# Mutating a minibinder against RNA 2',3'-cyclic phosphodiesterase

The site on RNA 2',3'-cyclic phosphodiesterase poses a mixed chemical problem: hydrophobic side chains lie among arginines, lysines and acids, spread over strands and loops. A binder must cover the nonpolar patches while compensating the polar groups for the water it displaces.

Target: MIRLFVALEIPEDVISVVLSERDKIFGGENSIRWEPKEKLHITIKFLGDTKDLLVEQISQELELLVKKTKPFKLELNKFGVFRRGGDPKILWVGMKESKWLSNFVDEIEESFCKFGYPKEERKFKPHVTLLRFRGGENTEKILNLLEVNLPSLSFNAKKVSLFQSELKQTGSVYSELKSFLIEK

Starting minibinder, 63 residues: MTPEERRQALIASLENWIEQFETLAASAYGPDPKTGDVTPPKIGRRDPSYIEARRRLAEAKAQ

A model of the two together, with the target as the first chain:
Amino acid sequence: MIRLFVALEIPEDVISVVLSERDKIFGGENSIRWEPKEKLHITIKFLGDTKDLLVEQISQELELLVKKTKPFKLELNKFGVFRRGGDPKILWVGMKESKWLSNFVDEIEESFCKFGYPKEERKFKPHVTLLRFRGGENTEKILNLLEVNLPSLSFNAKKVSLFQSELKQTGSVYSELKSFLIEK
Amino acid sequence: MTPEERRQALIASLENWIEQFETLAASAYGPDPKTGDVTPPKIGRRDPSYIEARRRLAEAKAQ
């Protein structure tokens, strides 16, 4: 069994702007355990524990879905937070709604049912996780990021990847198993 | 380490693992509309490792 997820790449120049805006507030602080730059992504679908023998079939299906996908643009727009029981859990940067991204997610949800992945009925909420709260952080100070006006950041969706995730005491370790380019 | 110290270390380890899993698994979707809380998606809630971790936590706390 290996834990999988499907993700969309964020171009480095877009990441750099997001991190520059964050660092205007937190550039002198070394105590905040931000998600590393190389781990920033947009999760399309969490697959969870998957039998190793299914990985090739999943990769082949993902390749087919990506090959028929036309290029589309995404736009990051604001910082936000998800909570549980009033406590912040995930600090993120969000994006404007994209019909193309929503349709792509719907196709993956439909297609992956044959691998035993139930369709998620909640509305897809694309975002880039910047911080997973672990407890003991200065939450009030960190949430000042929500007051920052992020400049509009547009980019072309270019790469979809199948990742393995291993959950360790220090955080998740990602391994890219396959990737596919969204092309003409 | 005493048996009680081992039990408390296990509880802390399981709680940390469960919290990290729940935030990882929830990263594609918004809050549960019924509760307003960030929660794992269906496949995350049915993940065998997650179910087992929660079972072990409950067992360790019940001792």
């Amino acid at each position: 069994m290996i834990r999988l997820f499907v993700a969309l790449e964020i171009p480095e120049d877009v990441i750099s702007v997001v991190l520059s805006e964050r660092d205007k507030i937190f550039g002198g602080e070394n105590s905040i355990r931000w998600e590393p730059k190389e781990k920033l992504h947009i999760t399309i679908k969490f697959l969870g524990d998957t039998k190793d023998l299914l990985v090739e079939q999943i990769s082949q299906e993902l390749e087919l879905l990506v090959k028929k996908t036309k290029p589309f643009k995404l736009e990051l727009n604001k910082f936000g937070v998800f909570r549980r029981g009033g406590d912040p859990k995930i600090l993120w940067v969000g994006m404007k709604e994209s019909k193309w991204l929503s349709n792509f997610v719907d196709e993956i949800e439909e297609s992956f049912c044959k691998f035993g992945y139930p369709k998620e009925e909640r509305k897809f909420k694309p975002h880039v996780t910047l911080l997973r709260f672990r407890g003991g952080e200065n939450t009030e100070k960190i949430l000042n990021l929500l007051e920052v006006n992020l400049p509009s950041l547009s980019f072309n969706a270019k790469k979809v990847s199948l990742f393995q995730s291993e959950l360790k005491q220090t955080g998740s370790v990602y391994s890219e198993l396959k990737s596919f380019l969204i092309e003409k | 380490m005493t048996p009680e110290e081992r039990r408390q270390a296990l509880i802390a380890s399981l709680e940390n693992w469960i919290e990290q899993f729940e935030t990882l698994a929830a990263s594609a979707y918004g809050p549960d509309p019924k509760t307003g809380d960030v929660t794992p998606p269906k496949i995350g809630r049915r993940d065998p490792s997650y179910i087992e971790a929660r079972r072990r936590l409950a067992e360790a706390k019940a001792q």

All structures and outcomes here are computed predictions, untested by experiment. Each step mutates the template, the best design so far, and only an improvement replaces it.

## Step 1: F21Y+Y29N

With F21Y+Y29N, predicted binding gets worse. In helix 1, Y21 keeps the phenylalanine's contacts with target R3 and F46. Loop residue 29 gains target R122 but loses F124 and a hydrogen bond to E109. Either mutation could be responsible.

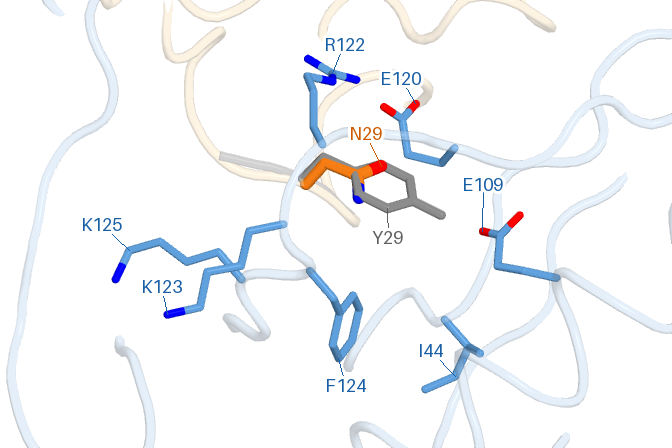
Y29N near target E109, E120, R122 and F124, with the old side chain gray, the new one orange and target residues blue. Throughout, dashed lines are the polar contacts of just the one model drawn; the text follows the consensus of the predictions, so the two can differ.

## Step 2: F21L

The F21L variant's predicted affinity sinks far below the template's. F21 rests against target R3 and F46, whereas the leucine variant cannot be placed reliably. A flat aromatic ring probably fits these neighbors better than a smaller, branched chain.

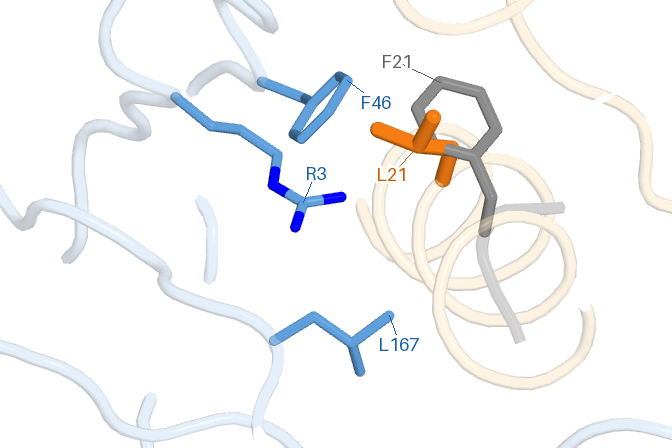
F21L beside target R3, F46 and L167.

## Step 3: P31G+T39V

With P31G+T39V in place, the binder is predicted to underperform the template. In the binder's loop, P31 touches target F82 and T39 hydrogen-bonds to target R122. The new contacts are uncertain, but glycine loosens the backbone and valine lacks a hydroxyl, so either could hurt.

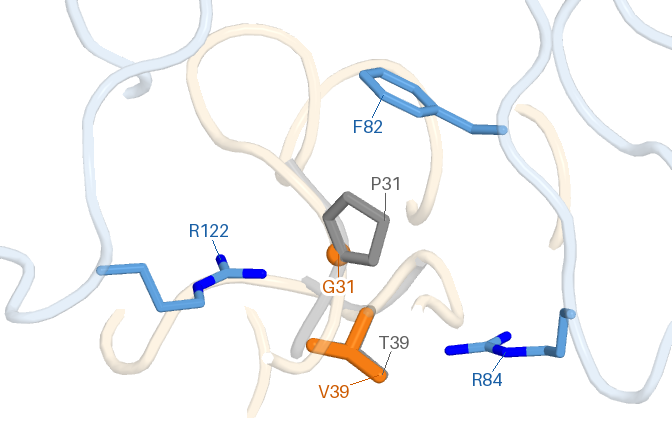
P31G and T39V with target F82, R84 and R122.

## Step 4: D47Y

For D47Y, modelled binding weakens. Loop residue D47 hydrogen-bonds to the backbone of target D49, despite their like charges. Tyrosine removes the repulsion but may be too bulky; there is no dependable structure to check.

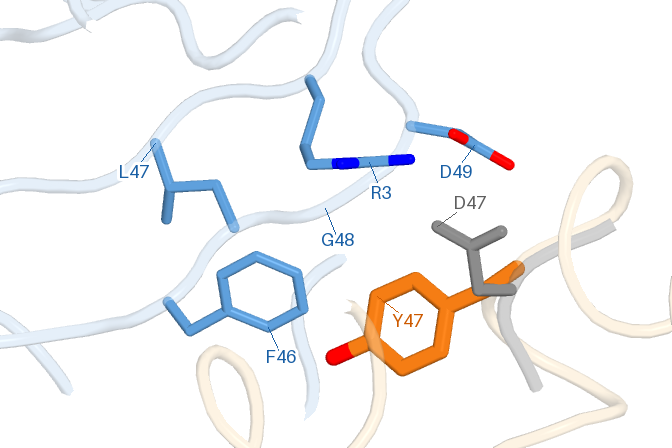
D47Y near target F46, G48 and D49.

## Step 5: D37E

The D37E variant's computed affinity falls below the template's. Loop residue D37 lies against target R84 and hydrogen-bonds to the backbone of target G85. Glutamate's placement is unresolved, but since the charge is conserved, its extra length is the likely problem.

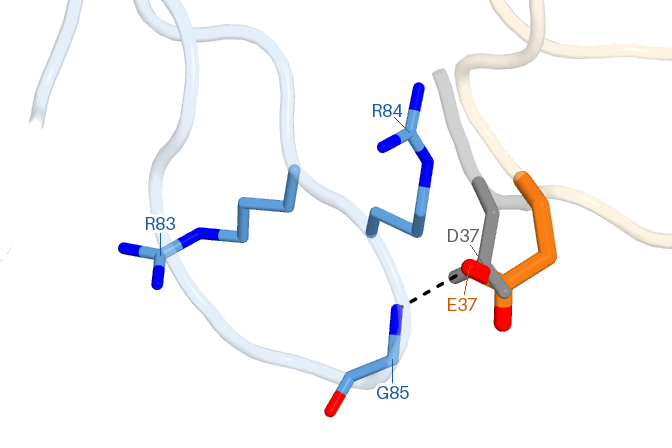
D37E beside target R83, R84 and G85.

## Step 6: T23W+Y29H

Carrying T23W+Y29H, the binder is expected to trail the template. T23 in helix 1 contacts target I90 and R132, while Y29 reaches target E109, E120 and F124. The variant finds no clear binding position, and the two effects cannot be separated.

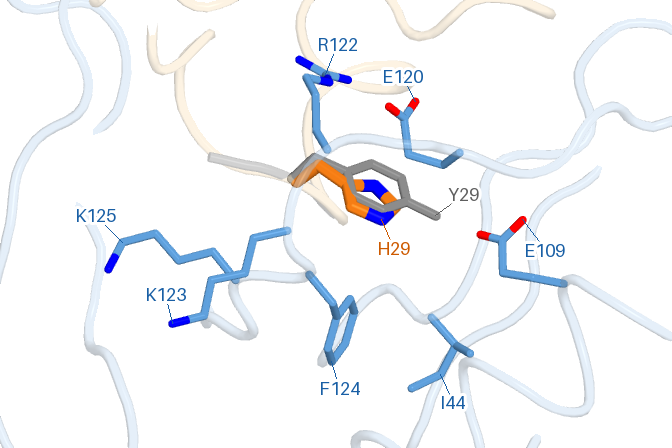
Y29H among target E109, E120 and F124.

## Step 7: G36A

When it comes to G36A, predicted binding stays where it was. Either loop residue merely grazes target R83. Binder L24 picks up a contact with target Y174, without evident benefit.

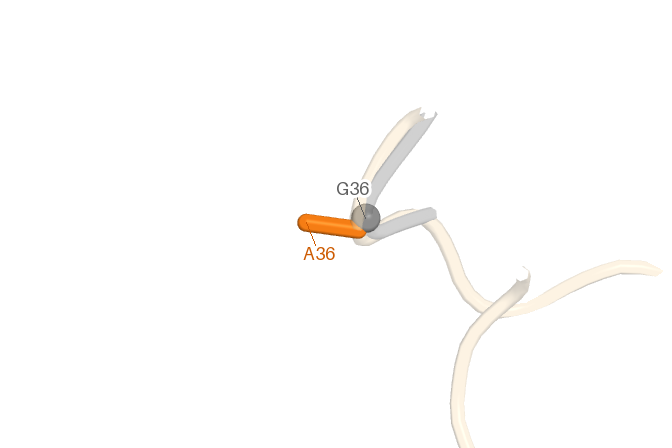
G36A, with no target residue close enough to draw.

## Step 8: Q8A

The Q8A variant's modelled affinity stays level with the template's. This helix 1 position makes no lasting target contact before or after, which probably explains its tolerance.

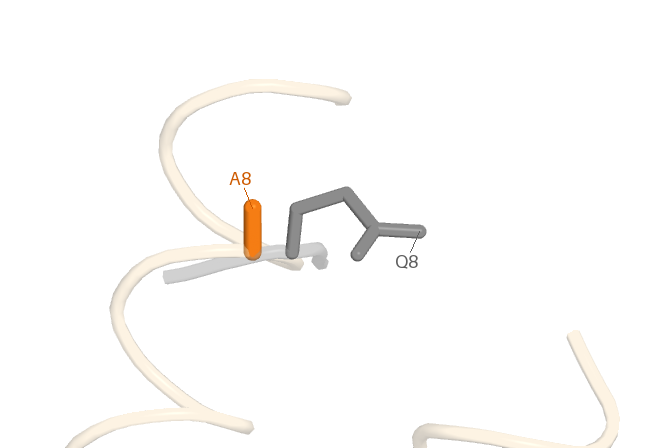
Q8A, with no target residue within drawing range.

## Step 9: F21L+P40E

With F21L+P40E in place, the binder is predicted to fall far behind the template. It loses the ring facing target R3 and F46, along with a loop proline whose backbone hydrogen-bonds to target R122. No reliable complex emerges. F21L alone is already very costly, so the effect of P40E remains unknown.

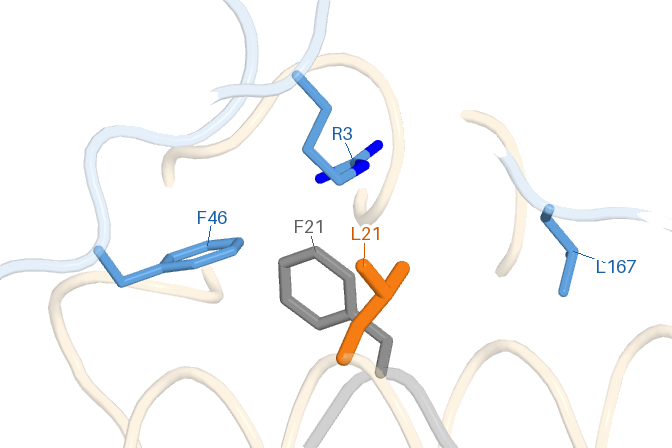
F21L facing target R3, F46 and L167.

## Step 10: D47N

With D47N, predicted binding gets better. Asparagine keeps the hydrogen bond to the backbone of target D49 and adds one to its side chain. The neutral amide probably relieves repulsion while, unlike tyrosine, preserving aspartate's size. D47N enters the template.

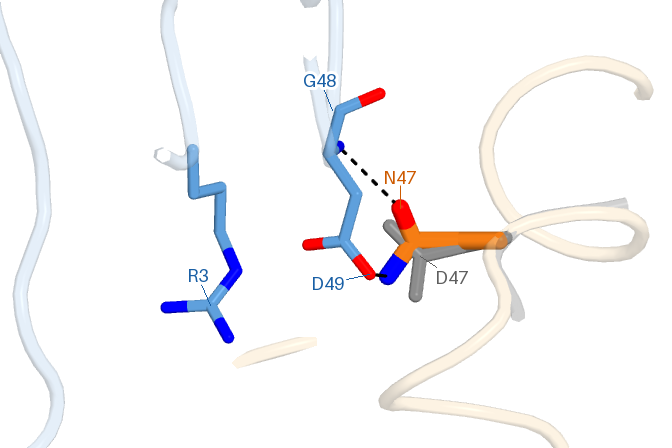
D47N beside target R3, G48 and D49.

## Step 11: Y29N+G30P

The Y29N+G30P variant's computed affinity drops far below the template's. Y29 hydrogen-bonds to target E109, and the G30 backbone to target R122; the variant's contacts are unclear. Proline restricts the backbone and could distort this loop, although it is not tested alone.

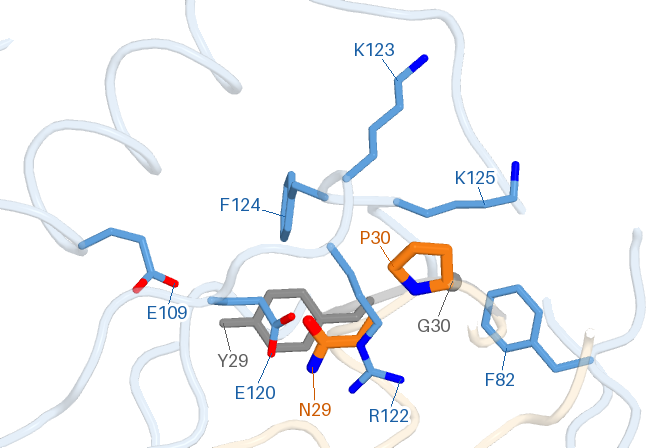
Y29N and G30P near target F82, E109 and R122.

## Step 12: T23D+A28H

Bearing T23D+A28H, the binder is expected to do far worse than the template. T23 contacts target I90 and R132. Loop residue A28 nestles against target T43 and F124, pairing its backbone with that of K125. Histidine may crowd this spot, or aspartate may suit the isoleucine poorly, but without a trustworthy structure both are guesses.

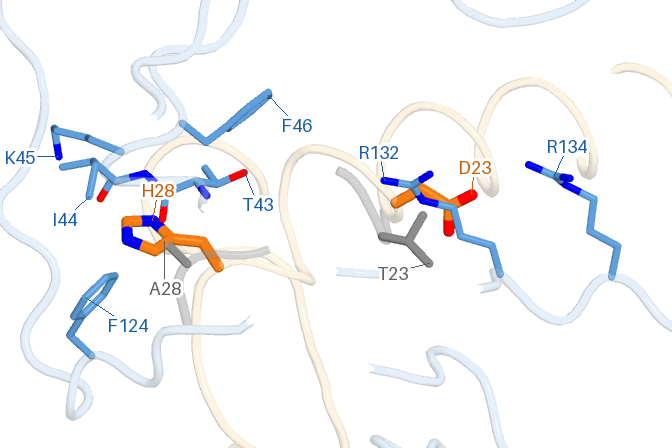
T23D and A28H with target T43, F124 and R132.

## Step 13: Y29N+V38L

For Y29N+V38L, modelled binding improves greatly. N29 trades the hydrogen bond to target E109 for one to the backbone of target R122. In the same loop, L38 retains target F82 and the backbone pairing with R83, gives up contacts with R84 and K89, and reaches I90. Elsewhere, binder T39 meets target R84, while binder P41 and K42 lose contacts with target E120.

Leucine plausibly fills the hydrophobic patch better, but neither mutation is isolated. Y29N also occurs in two losing pairs, a reminder that a pair's result does not settle each member's worth. Both mutations carry forward.

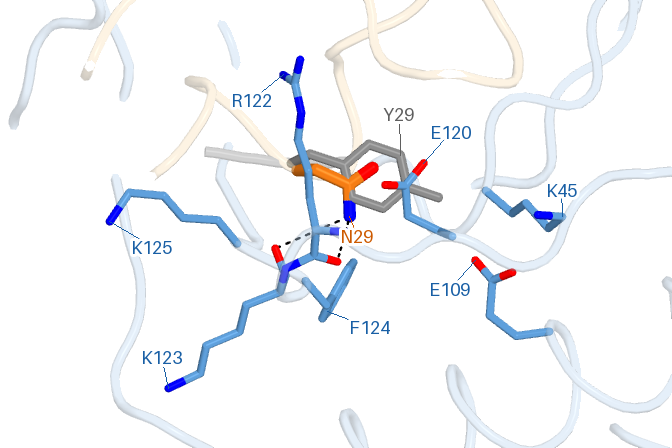
Y29N among target E109, E120, R122 and K123.

## Step 14: L24E

The L24E variant's predicted affinity rises above the template's. In helix 1, leucine leans on target L167; glutamate instead forms a salt bridge with target R3 and hydrogen bonds to S165 and S172. These partners probably repay the cost of stripping water from a charge, though several loop contacts also shift. L24E joins the template.

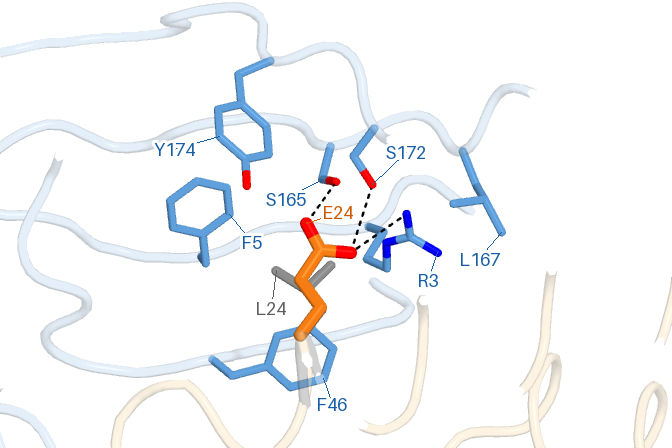
L24E with target R3, S165, L167 and S172.

## Step 15: K42P

With K42P in place, the binder is predicted to underperform the template. K42 in helix 2 touches target P118, forms a salt bridge with E121 and hydrogen-bonds through its backbone to E120. Proline, lacking both the charge and a backbone NH, only brushes target E120. Those losses apparently outweigh contacts gained elsewhere.

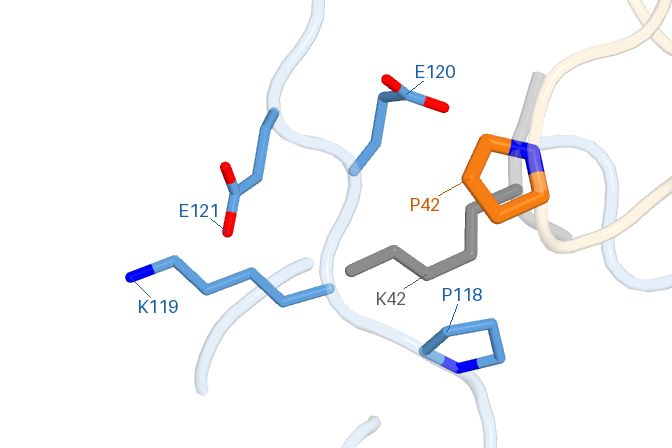
K42P beside target P118, E120 and E121.

## Step 16: T23W

As for T23W, computed binding is about unchanged. Tryptophan keeps contact with target I90 and replaces the hydrogen bond to target R132 with packing, perhaps an even trade. This casts suspicion on Y29H in step 6, although the template has since changed. T23 stays.

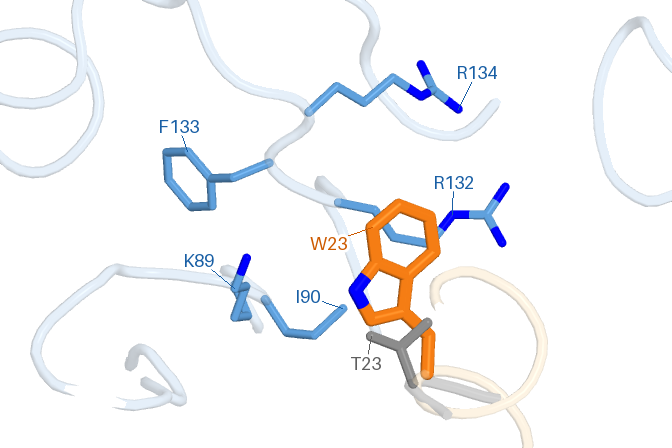
T23W near target K89, I90 and R132.

## Step 17: Q20A

The Q20A variant's expected affinity holds level with the template's. Alanine in helix 1 still touches target L167, suggesting that the longer side chain is dispensable. Hydrogen bonds from binder T23 to target R132 and binder E24 to target S172 disappear at no clear cost.

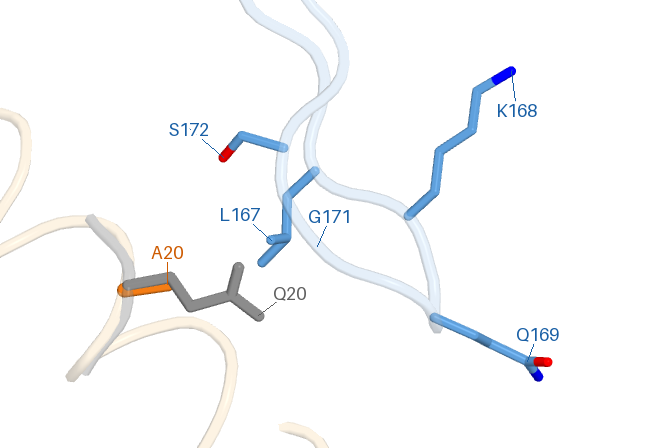
Q20A near target L167, Q169 and S172.

## Step 18: R46Q

With R46Q, the binder is predicted to match the template. Both residues only skim target P118 from helix 2. Binder K42 loses its salt bridge to target E121, hinting that the K42P penalty involves more than charge.

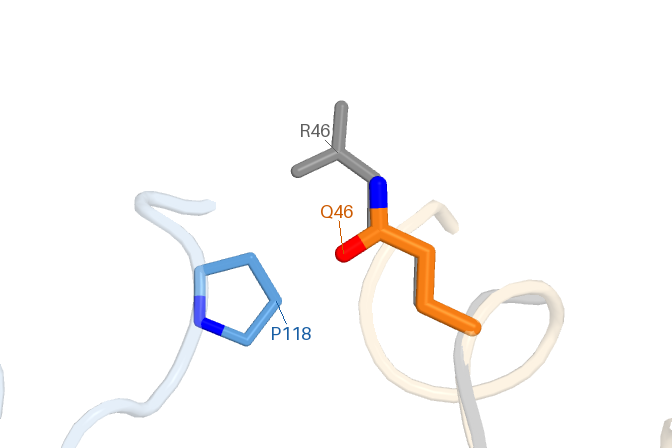
R46Q beside target P118.

## The resulting design

The best design, from step 14, carries L24E+Y29N+V38L+D47N. It has a confidently modelled interface and is predicted to bind far better than the start.

Sequence: MTPEERRQALIASLENWIEQFETEAASANGPDPKTGDLTPPKIGRRNPSYIEARRRLAEAKAQ

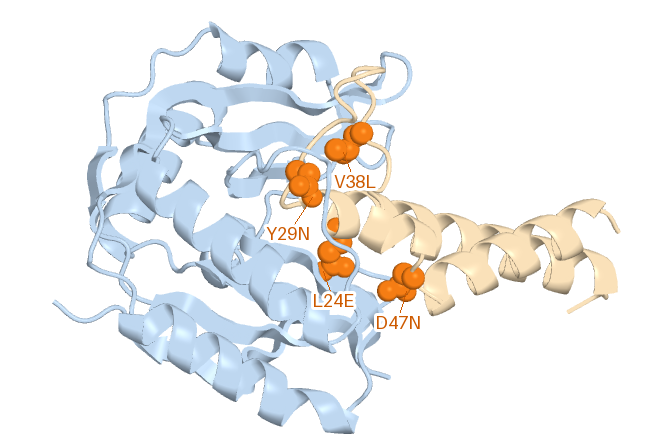
The whole final complex, with the target pale blue, the binder pale orange and side chains that differ from the start as orange spheres.

## What this target wants

In helix 1, the predictions favor an aromatic ring at binder position 21, against target R3 and F46, and a carboxylate at 24, meeting target R3, S165 and S172. Binder position 47 does best with a small neutral amide beside target D49.

In the long loop, they favor leucine at 38, over target F82 and I90, together with asparagine at 29, bonding to the target backbone. They also favor keeping the short acid D37 and, in helix 2, K42. Binder A28, G30, P31, T39 and P40 are prudent to retain, though the evidence comes only from paired mutations. Binder I43 covers target F46, L47, Y117 and P118 but is untested.

Binder positions 8, 20, 23, 36 and 46 tolerate the single mutations tried, without gain. The predictions argue against leucine at 21, a longer acid at 37, proline at 42, and an acid or bulky ring at 47. They also advise caution with any mutation that could reshape the loop, whose backbone itself forms part of the interface.